Biochemist: The target is a DUF1433 domain-containing protein: MKESEKQALFQEAEAKAVKYFKDKYEMNVVITSKELLPEMALDSIAMEGHVVDQEDQEFTISYDYNDKKIKNFGMSPAIKAAIIEKGHDPFAK

The starting nanobody, numbered sequentially like the target, is: EVQLVESGGGLVQAGGSLRLSCVASGITDGIRYMAWYRQPPGNERDWVATIFGRITFYADSVKGRFTVSRDNAKNTLYLQMNSLEPEDTATYYCWDRNHEIWGQGTLVTVSS

Modelled complex:
Amino acid sequence: MKESEKQALFQEAEAKAVKYFKDKYEMNVVITSKELLPEMALDSIAMEGHVVDQEDQEFTISYDYNDKKIKNFGMSPAIKAAIIEKGHDPFAK
Amino acid sequence: EVQLVESGGGLVQAGGSLRLSCVASGITDGIRYMAWYRQPPGNERDWVATIFGRITFYADSVKGRFTVSRDNAKNTLYLQMNSLEPEDTATYYCWDRNHEIWGQGTLVTVSS
Repeated sequence: MKESEKQALFQEAEAKAVKYFKDKYEMNVVITSKELLPEMALDSIAMEGHVVDQEDQEFTISYDYNDKKIKNFGMSPAIKAAIIEKGHDPFAK
Repeated sequence: EVQLVESGGGLVQAGGSLRLSCVASGITDGIRYMAWYRQPPGNERDWVATIFGRITFYADSVKGRFTVSRDNAKNTLYLQMNSLEPEDTATYYCWDRNHEIWGQGTLVTVSS
């Protein structure tokens, strides 16, 4: 994969992750790392991030760039609590 | 220097369980991106499972039977292997992406 193609996928993945949190939880987030998962044909970009100005409200999330879907999720206790406080369900799909 | 040391391999009957450990000495950043691979006798090294941040991924052949977990207080990555099959016989390796290093491996032999 060319470096330019990788960076385009990273931009796409970041945009999807930011939109996901905004649409589902009304949260503004920052993506702090992105990795193309080279093991097996996972077709996934894994990302770490947190809610703007709330570094303990952190998450990990993956984007499947063939399916164009956000997939796996891991959330800290702090962001789960914040989602619940806003009236949302962090365990809902 | 960072070093990875696997342990917990051995001989087990089909249907049995083992838990592998990978101690990551010298890591100061915590375990962020690590994986388990395995090399069956006479074959290439195959991906088994990955932990990245707060999420995990599994190869289809082990999904539902193997669980990866992490204990950052001990700088240790675990692979819990249940319902073992003879096809799981391999040398198992841990891999750390951030330092691009492998452990020495631990042999798992599953007898029928």

Structural biologist: All structures and outcomes here are computed predictions, not measurements.

Biochemist: The first trial changes the binder's Phe57 to Leu and Arg97 to Leu. What happens?

Structural biologist: Phe57, in CDR2, rests against target Leu37, Leu42 and Ser62, while Arg97, in CDR3, grazes Glu35. The variant ranks far lower, with no reliable binding position. Leucine may cover that largely nonpolar patch less well, though either mutation could be responsible.

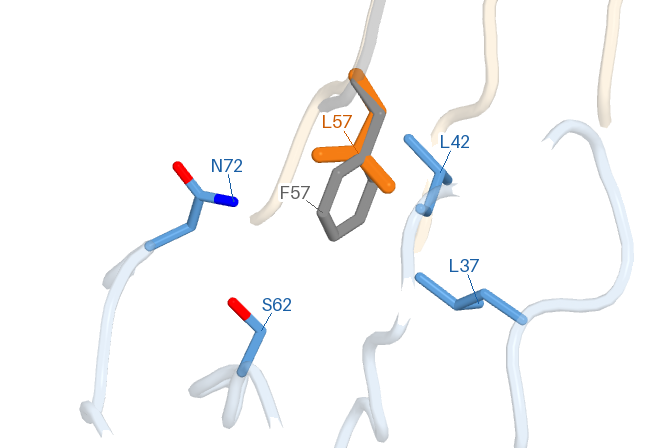
Phe57 to Leu overlaid on the earlier pose, with the old side chain gray, the new orange, and target Leu37, Leu42 and Ser62 blue. These views use one predicted model apiece and draw its polar contacts as dashes; some don't hold up in repeat predictions, and the text doesn't count them.

Biochemist: What about Tyr33 to His with Arg54 to Ser?

Structural biologist: Tyr33, in CDR1, touches target Glu35 and Leu37. Arg54, in CDR2, salt-bridges to target Glu58, lies along Gly74 to Ser76 and makes a backbone hydrogen bond to Thr60. The predicted effect is strongly negative. No clear complex emerges, perhaps because serine leaves that stretch uncovered.

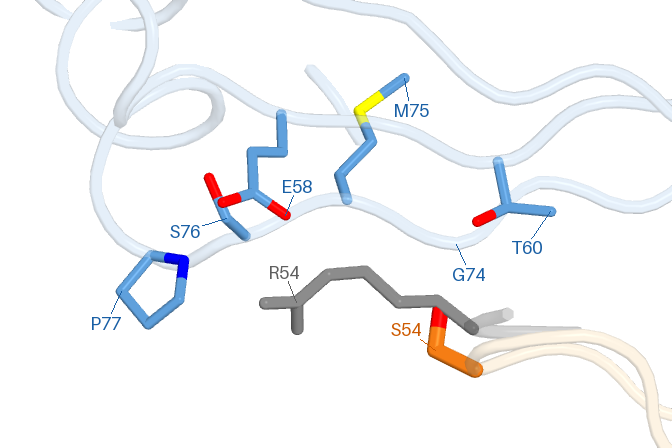
Arg54 to Ser near target Glu58, Thr60 and Met75.

Biochemist: And Phe52 to Leu, Arg54 to Leu and Arg97 to Lys?

Structural biologist: Phe52, in CDR2, covers target strand residues Glu35, Ala46, Met47, Glu48 and Thr60; the arginines sit as before. This ranks higher and becomes the current lead. Leu52 loses Met47 and Thr60, Lys97 still grazes Glu35, and Leu54 trades the salt bridge for contact with target Phe59. Nonpolar packing may suit that site, but no mutation is isolated.

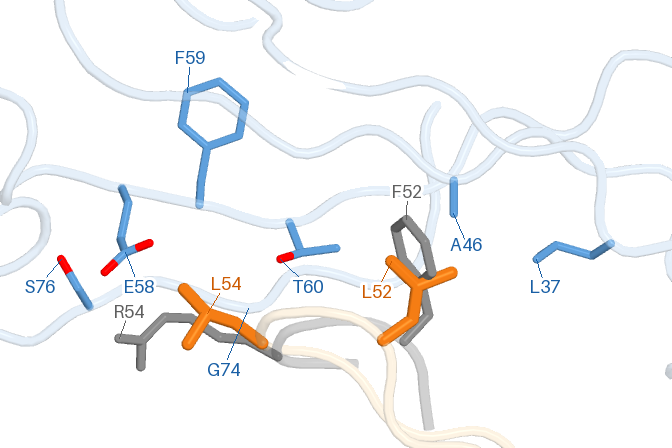
Arg54 to Leu and Phe52 to Leu near target Ala46, Glu58 and Phe59.

Biochemist: How about Leu52 to Phe with Ile55 to Phe?

Structural biologist: Leu52 meets target Glu35, Ala46 and Glu48, and CDR2's Ile55 meets Thr60, Asn72 and Phe73. The pair is expected to hurt badly, and placement becomes uncertain. The starting design accommodates Phe52, so I suspect a ring at 55 is too bulky.

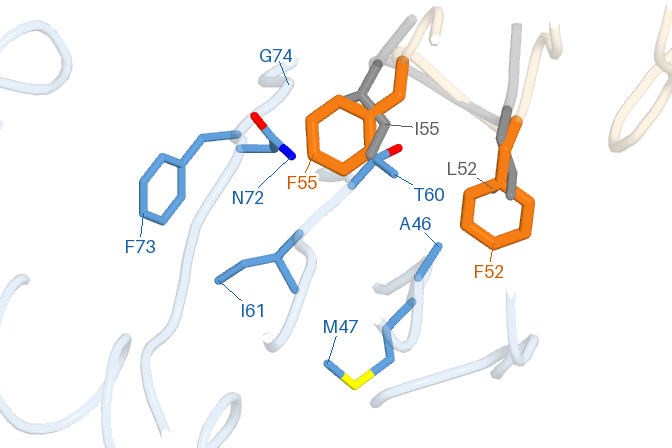
Ile55 to Phe and Leu52 to Phe near target Ala46, Thr60 and Phe73.

Biochemist: And Leu52 to Phe with Thr50 to Tyr?

Structural biologist: Leu52 sits as before, and CDR2's Thr50 touches only target Met40. This design is predicted to bind more tightly, and both mutations carry forward. Tyr50 spans target Glu35, Leu37 and Met40, hydrogen-bonding to Glu35, while Phe52 regains Met47 and Thr60. The rings plausibly fill the interface better. Binder Arg32 also gains a salt bridge to Glu58, and Tyr33 shifts from Glu35 to Glu48.

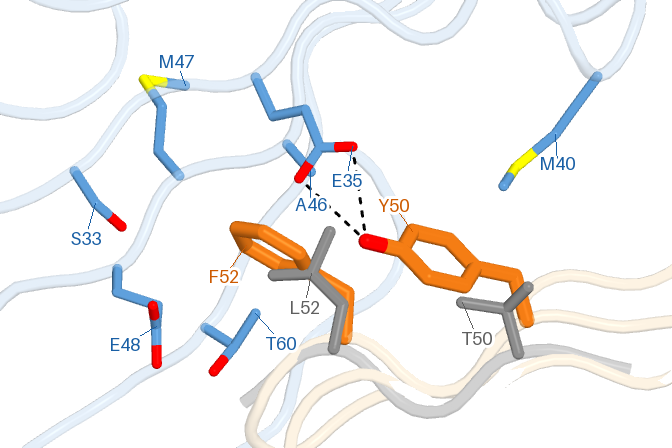
Leu52 to Phe and Thr50 to Tyr near target Glu35, Met40 and Met47.

Biochemist: What do Arg32 to Lys, Tyr33 to Leu and Phe52 to Ser do?

Structural biologist: CDR1's Arg32 pairs with target Glu48 and Glu58, Tyr33 hydrogen-bonds to Glu48, and Phe52 covers the strands. The variant ranks far lower and finds no dependable pose. Removing two rings probably costs too much packing.

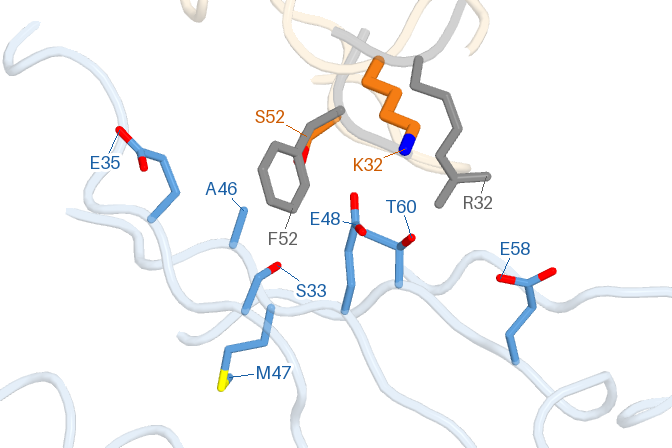
Phe52 to Ser and Arg32 to Lys near target Ala46, Glu48 and Glu58.

Biochemist: Tyr50 to Val with Phe57 to Gln?

Structural biologist: Tyr50 bonds to target Glu35, and Phe57 covers Leu37, Leu42, Ala46 and Ser62. This is predicted to bind far more weakly. Val50 reaches only target Pro38, and Gln57 merely brushes the surface, suggesting that neither replaces an aromatic face.

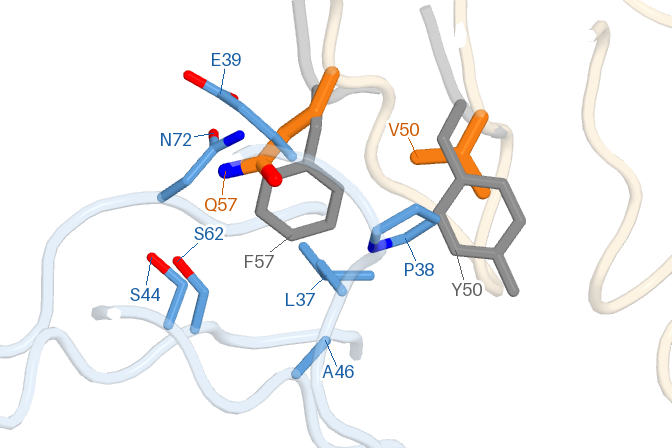
Phe57 to Gln and Tyr50 to Val near target Leu37, Pro38 and Ser62.

Biochemist: What about Gly30 to Pro, Arg32 to Lys and Tyr50 to Thr?

Structural biologist: Gly30, in CDR1, has no lasting contact; Arg32 bridges two target glutamates, and Tyr50 bonds to a third. The predicted effect is negative. Pro30 makes no steady contact either, Lys32 keeps only Glu48, and Thr50 skims Met40. The lost polar links may explain it.

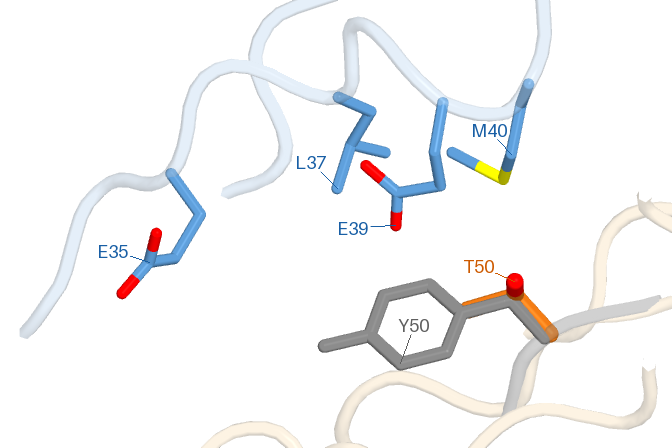
Tyr50 to Thr near target Glu35, Leu37 and Met40.

Biochemist: And Tyr33 to Phe with Leu54 to Met?

Structural biologist: Tyr33 bonds to target Glu48, while Leu54 lies against Glu58, Phe59 and Gly74 to Ser76. The design ranks much lower. Met54 keeps similar contacts, but Phe33 touches Glu48 without a hydrogen bond, and binder Tyr50 loses some packing. The missing hydroxyl may matter, as may methionine's flexibility.

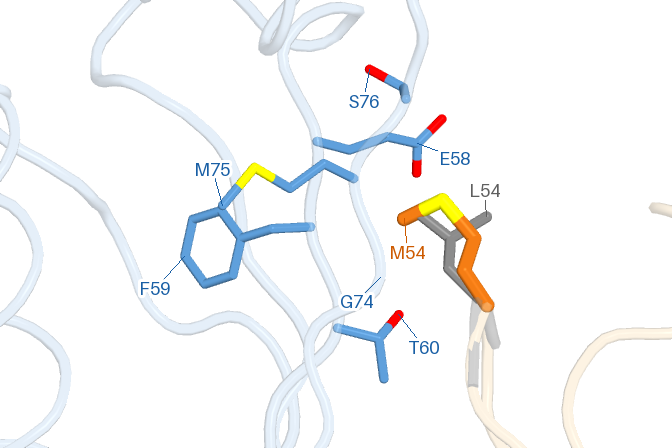
Leu54 to Met near target Glu58, Phe59 and Met75.

Biochemist: How do Arg32 to Asn, Tyr50 to Ile and Leu54 to Ala fare?

Structural biologist: The old residues supply two salt bridges, the bond to target Glu35 and packing around Phe59. Replacing them is expected to hurt greatly. The binder cannot be placed reliably, possibly because three anchors shorten at once.

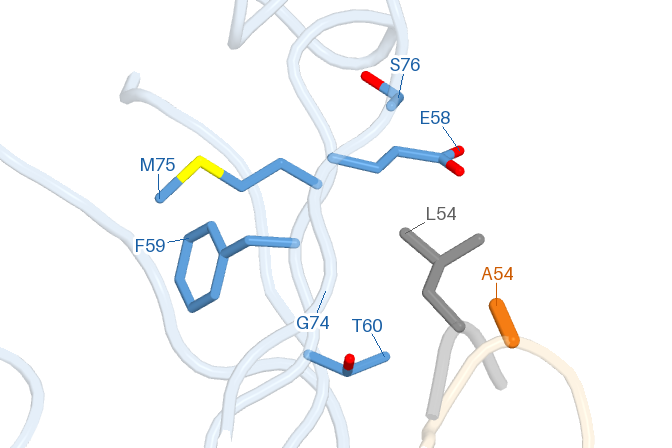
Leu54 to Ala near target Glu58, Phe59 and Gly74.

Biochemist: Arg32 to Glu, Tyr33 to Glu and Phe57 to Tyr?

Structural biologist: The first two face target Glu48, and Phe57 sits on the leucine patch. The predicted effect is strongly negative, with no settled pose. Repulsion between carboxylates is a likely cause, so Tyr57 cannot be judged separately.

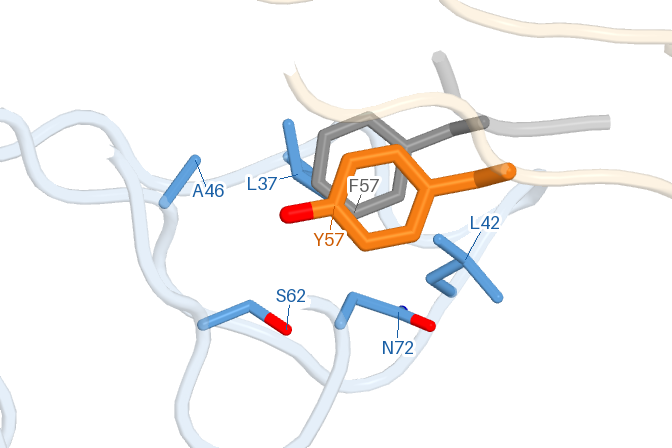
Phe57 to Tyr near target Leu37, Leu42 and Ser62.

Biochemist: What about Leu54 to His with Lys97 to Arg?

Structural biologist: Leu54 occupies the site around target Phe59 and Met75, and Lys97 touches Glu35. This ranks far lower. Arg97 gains a salt bridge to Glu35, but His54 loses Met75; a polar ring may suit that site poorly.

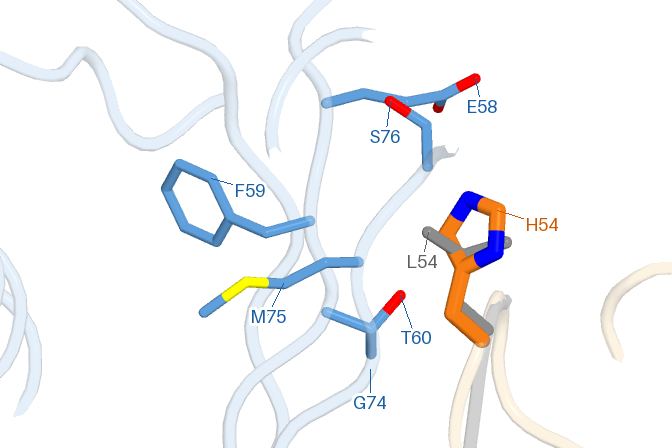
Leu54 to His near target Phe59, Gly74 and Met75.

Biochemist: And Tyr50 to Arg with Phe57 to Thr?

Structural biologist: Both rings touch target Leu37, with Tyr50 also on Met40 and Phe57 on Leu42. The variant is predicted to bind much more weakly. Its placement is unresolved, but these greasy loop residues probably prefer aromatic partners.

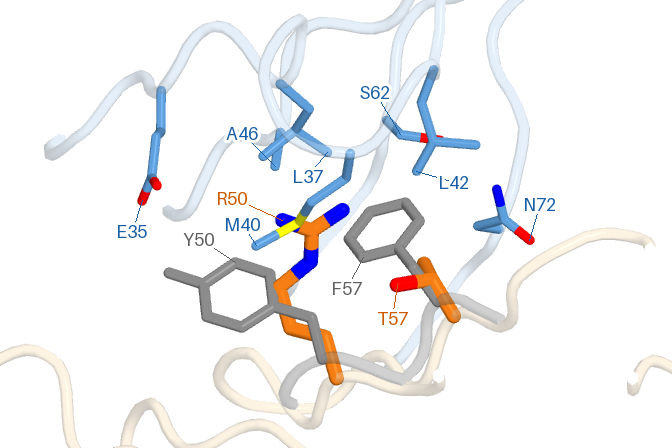
Phe57 to Thr and Tyr50 to Arg overlaid on the earlier pose, near target Leu37, Met40 and Leu42.

Biochemist: Ile55 to His with Lys97 to Arg?

Structural biologist: Ile55 nestles against target Thr60, Ile61, Asn72 and Phe73, and Lys97 against Glu35. These mutations are expected to hurt considerably. Arg97 again forms its salt bridge, while His55 loses Ile61 and Phe73. Lost hydrophobic contact is a plausible cause, though Arg97 could share the blame.

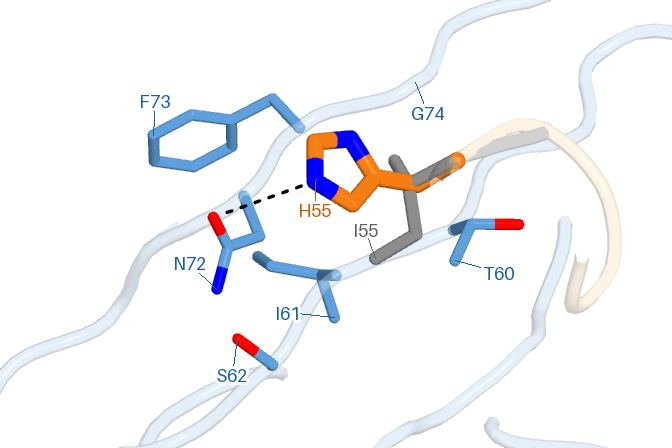
Ile55 to His near target Thr60, Ile61 and Phe73.

Biochemist: What happens with Gly53 to Asn, Leu54 to Tyr and Phe57 to Glu?

Structural biologist: CDR2's Gly53 lightly touches target Glu48 and Thr60, Leu54 meets Phe59, and Phe57 covers the leucines. The design ranks lower. The new side chains hydrogen-bond to target Glu48, Glu58 and Asn72, respectively. That apparently cannot repay losing Phe57's packing, Tyr50's bond to Glu35 and Arg32's bridge to Glu58.

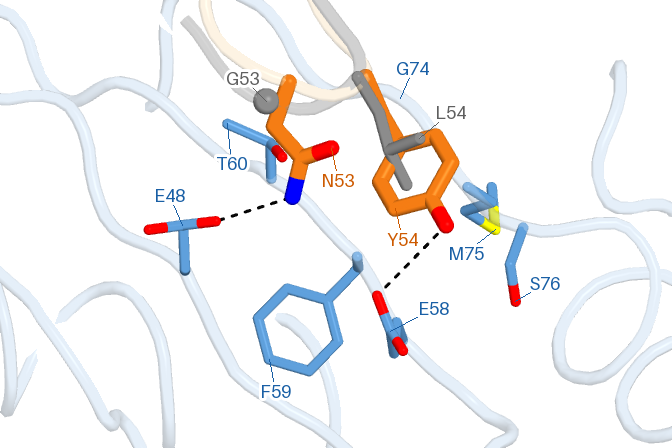
Leu54 to Tyr and Gly53 to Asn near target Glu48, Glu58 and Phe59.

Biochemist: And Phe52 to Tyr, Leu54 to Ala and Ile55 to Arg?

Structural biologist: All three old residues lie on the strands around target Thr60. The predicted effect is sharply negative, and no trustworthy complex results. Alanine may leave a gap, while the larger, more polar replacements may fit poorly.

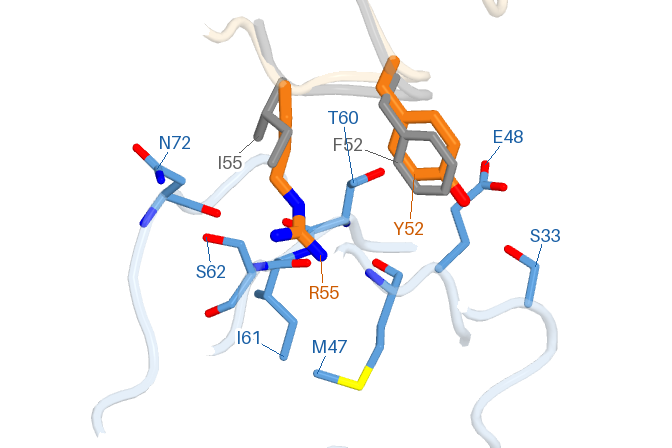
Ile55 to Arg and Phe52 to Tyr overlaid on the earlier pose, near target Met47, Thr60 and Asn72.

Biochemist: How about Gly30 to Asp with Tyr33 to Arg?

Structural biologist: Gly30 has no steady partner, and Tyr33 bonds to target Glu48. This is predicted to bind more tightly and becomes the current lead. Arg33 salt-bridges to target Glu35 and Glu48 and hydrogen-bonds to the target's Ser33. Asp30 makes no lasting contact, so arginine's charge is the likelier explanation, though it is not isolated.

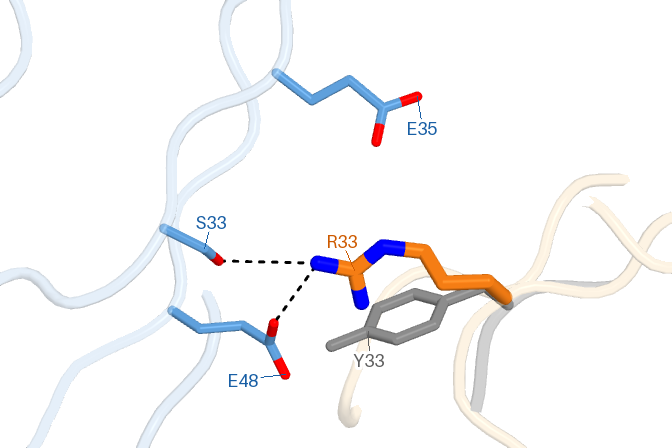
Tyr33 to Arg near target Ser33, Glu35 and Glu48.

Biochemist: Which design is best overall?

Structural biologist: That one, which ranks far higher than the start and has a confidently predicted interface. It carries Gly30 to Asp, Tyr33 to Arg, Thr50 to Tyr, Arg54 to Leu and Arg97 to Lys: EVQLVESGGGLVQAGGSLRLSCVASGITDDIRRMAWYRQPPGNERDWVAYIFGLITFYADSVKGRFTVSRDNAKNTLYLQMNSLEPEDTATYYCWDKNHEIWGQGTLVTVSS

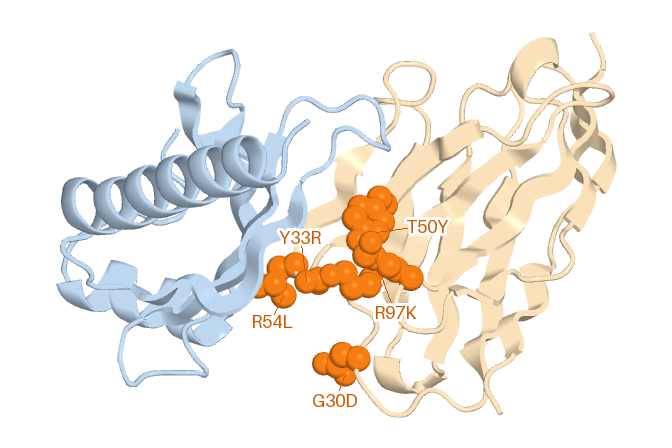
The whole final complex, with the target pale blue, the binder pale orange and side chains that differ from the start as orange spheres.

Biochemist: So what does this target want from a binder?

Structural biologist: The predictions favor positive charge facing its glutamates: binder Arg32 on Glu48 and Glu58, Arg33 on Glu35 and Glu48, and Lys97 on Glu35. They also favor a largely hydrophobic CDR2. Tyr50 both packs and hydrogen-bonds, Phe52 covers the strands, Phe57 covers target Leu37 and Leu42, and aliphatic Leu54 and Ile55 flank target Thr60, with Leu54 keeping a backbone hydrogen bond.

They disfavor acids at binder positions 32 and 33, small or charged replacements for the rings, and polar or bulky residues at 55. Extra polar bonds do not appear to make up for lost packing. Since every trial combines mutations, each single-position preference remains an inference.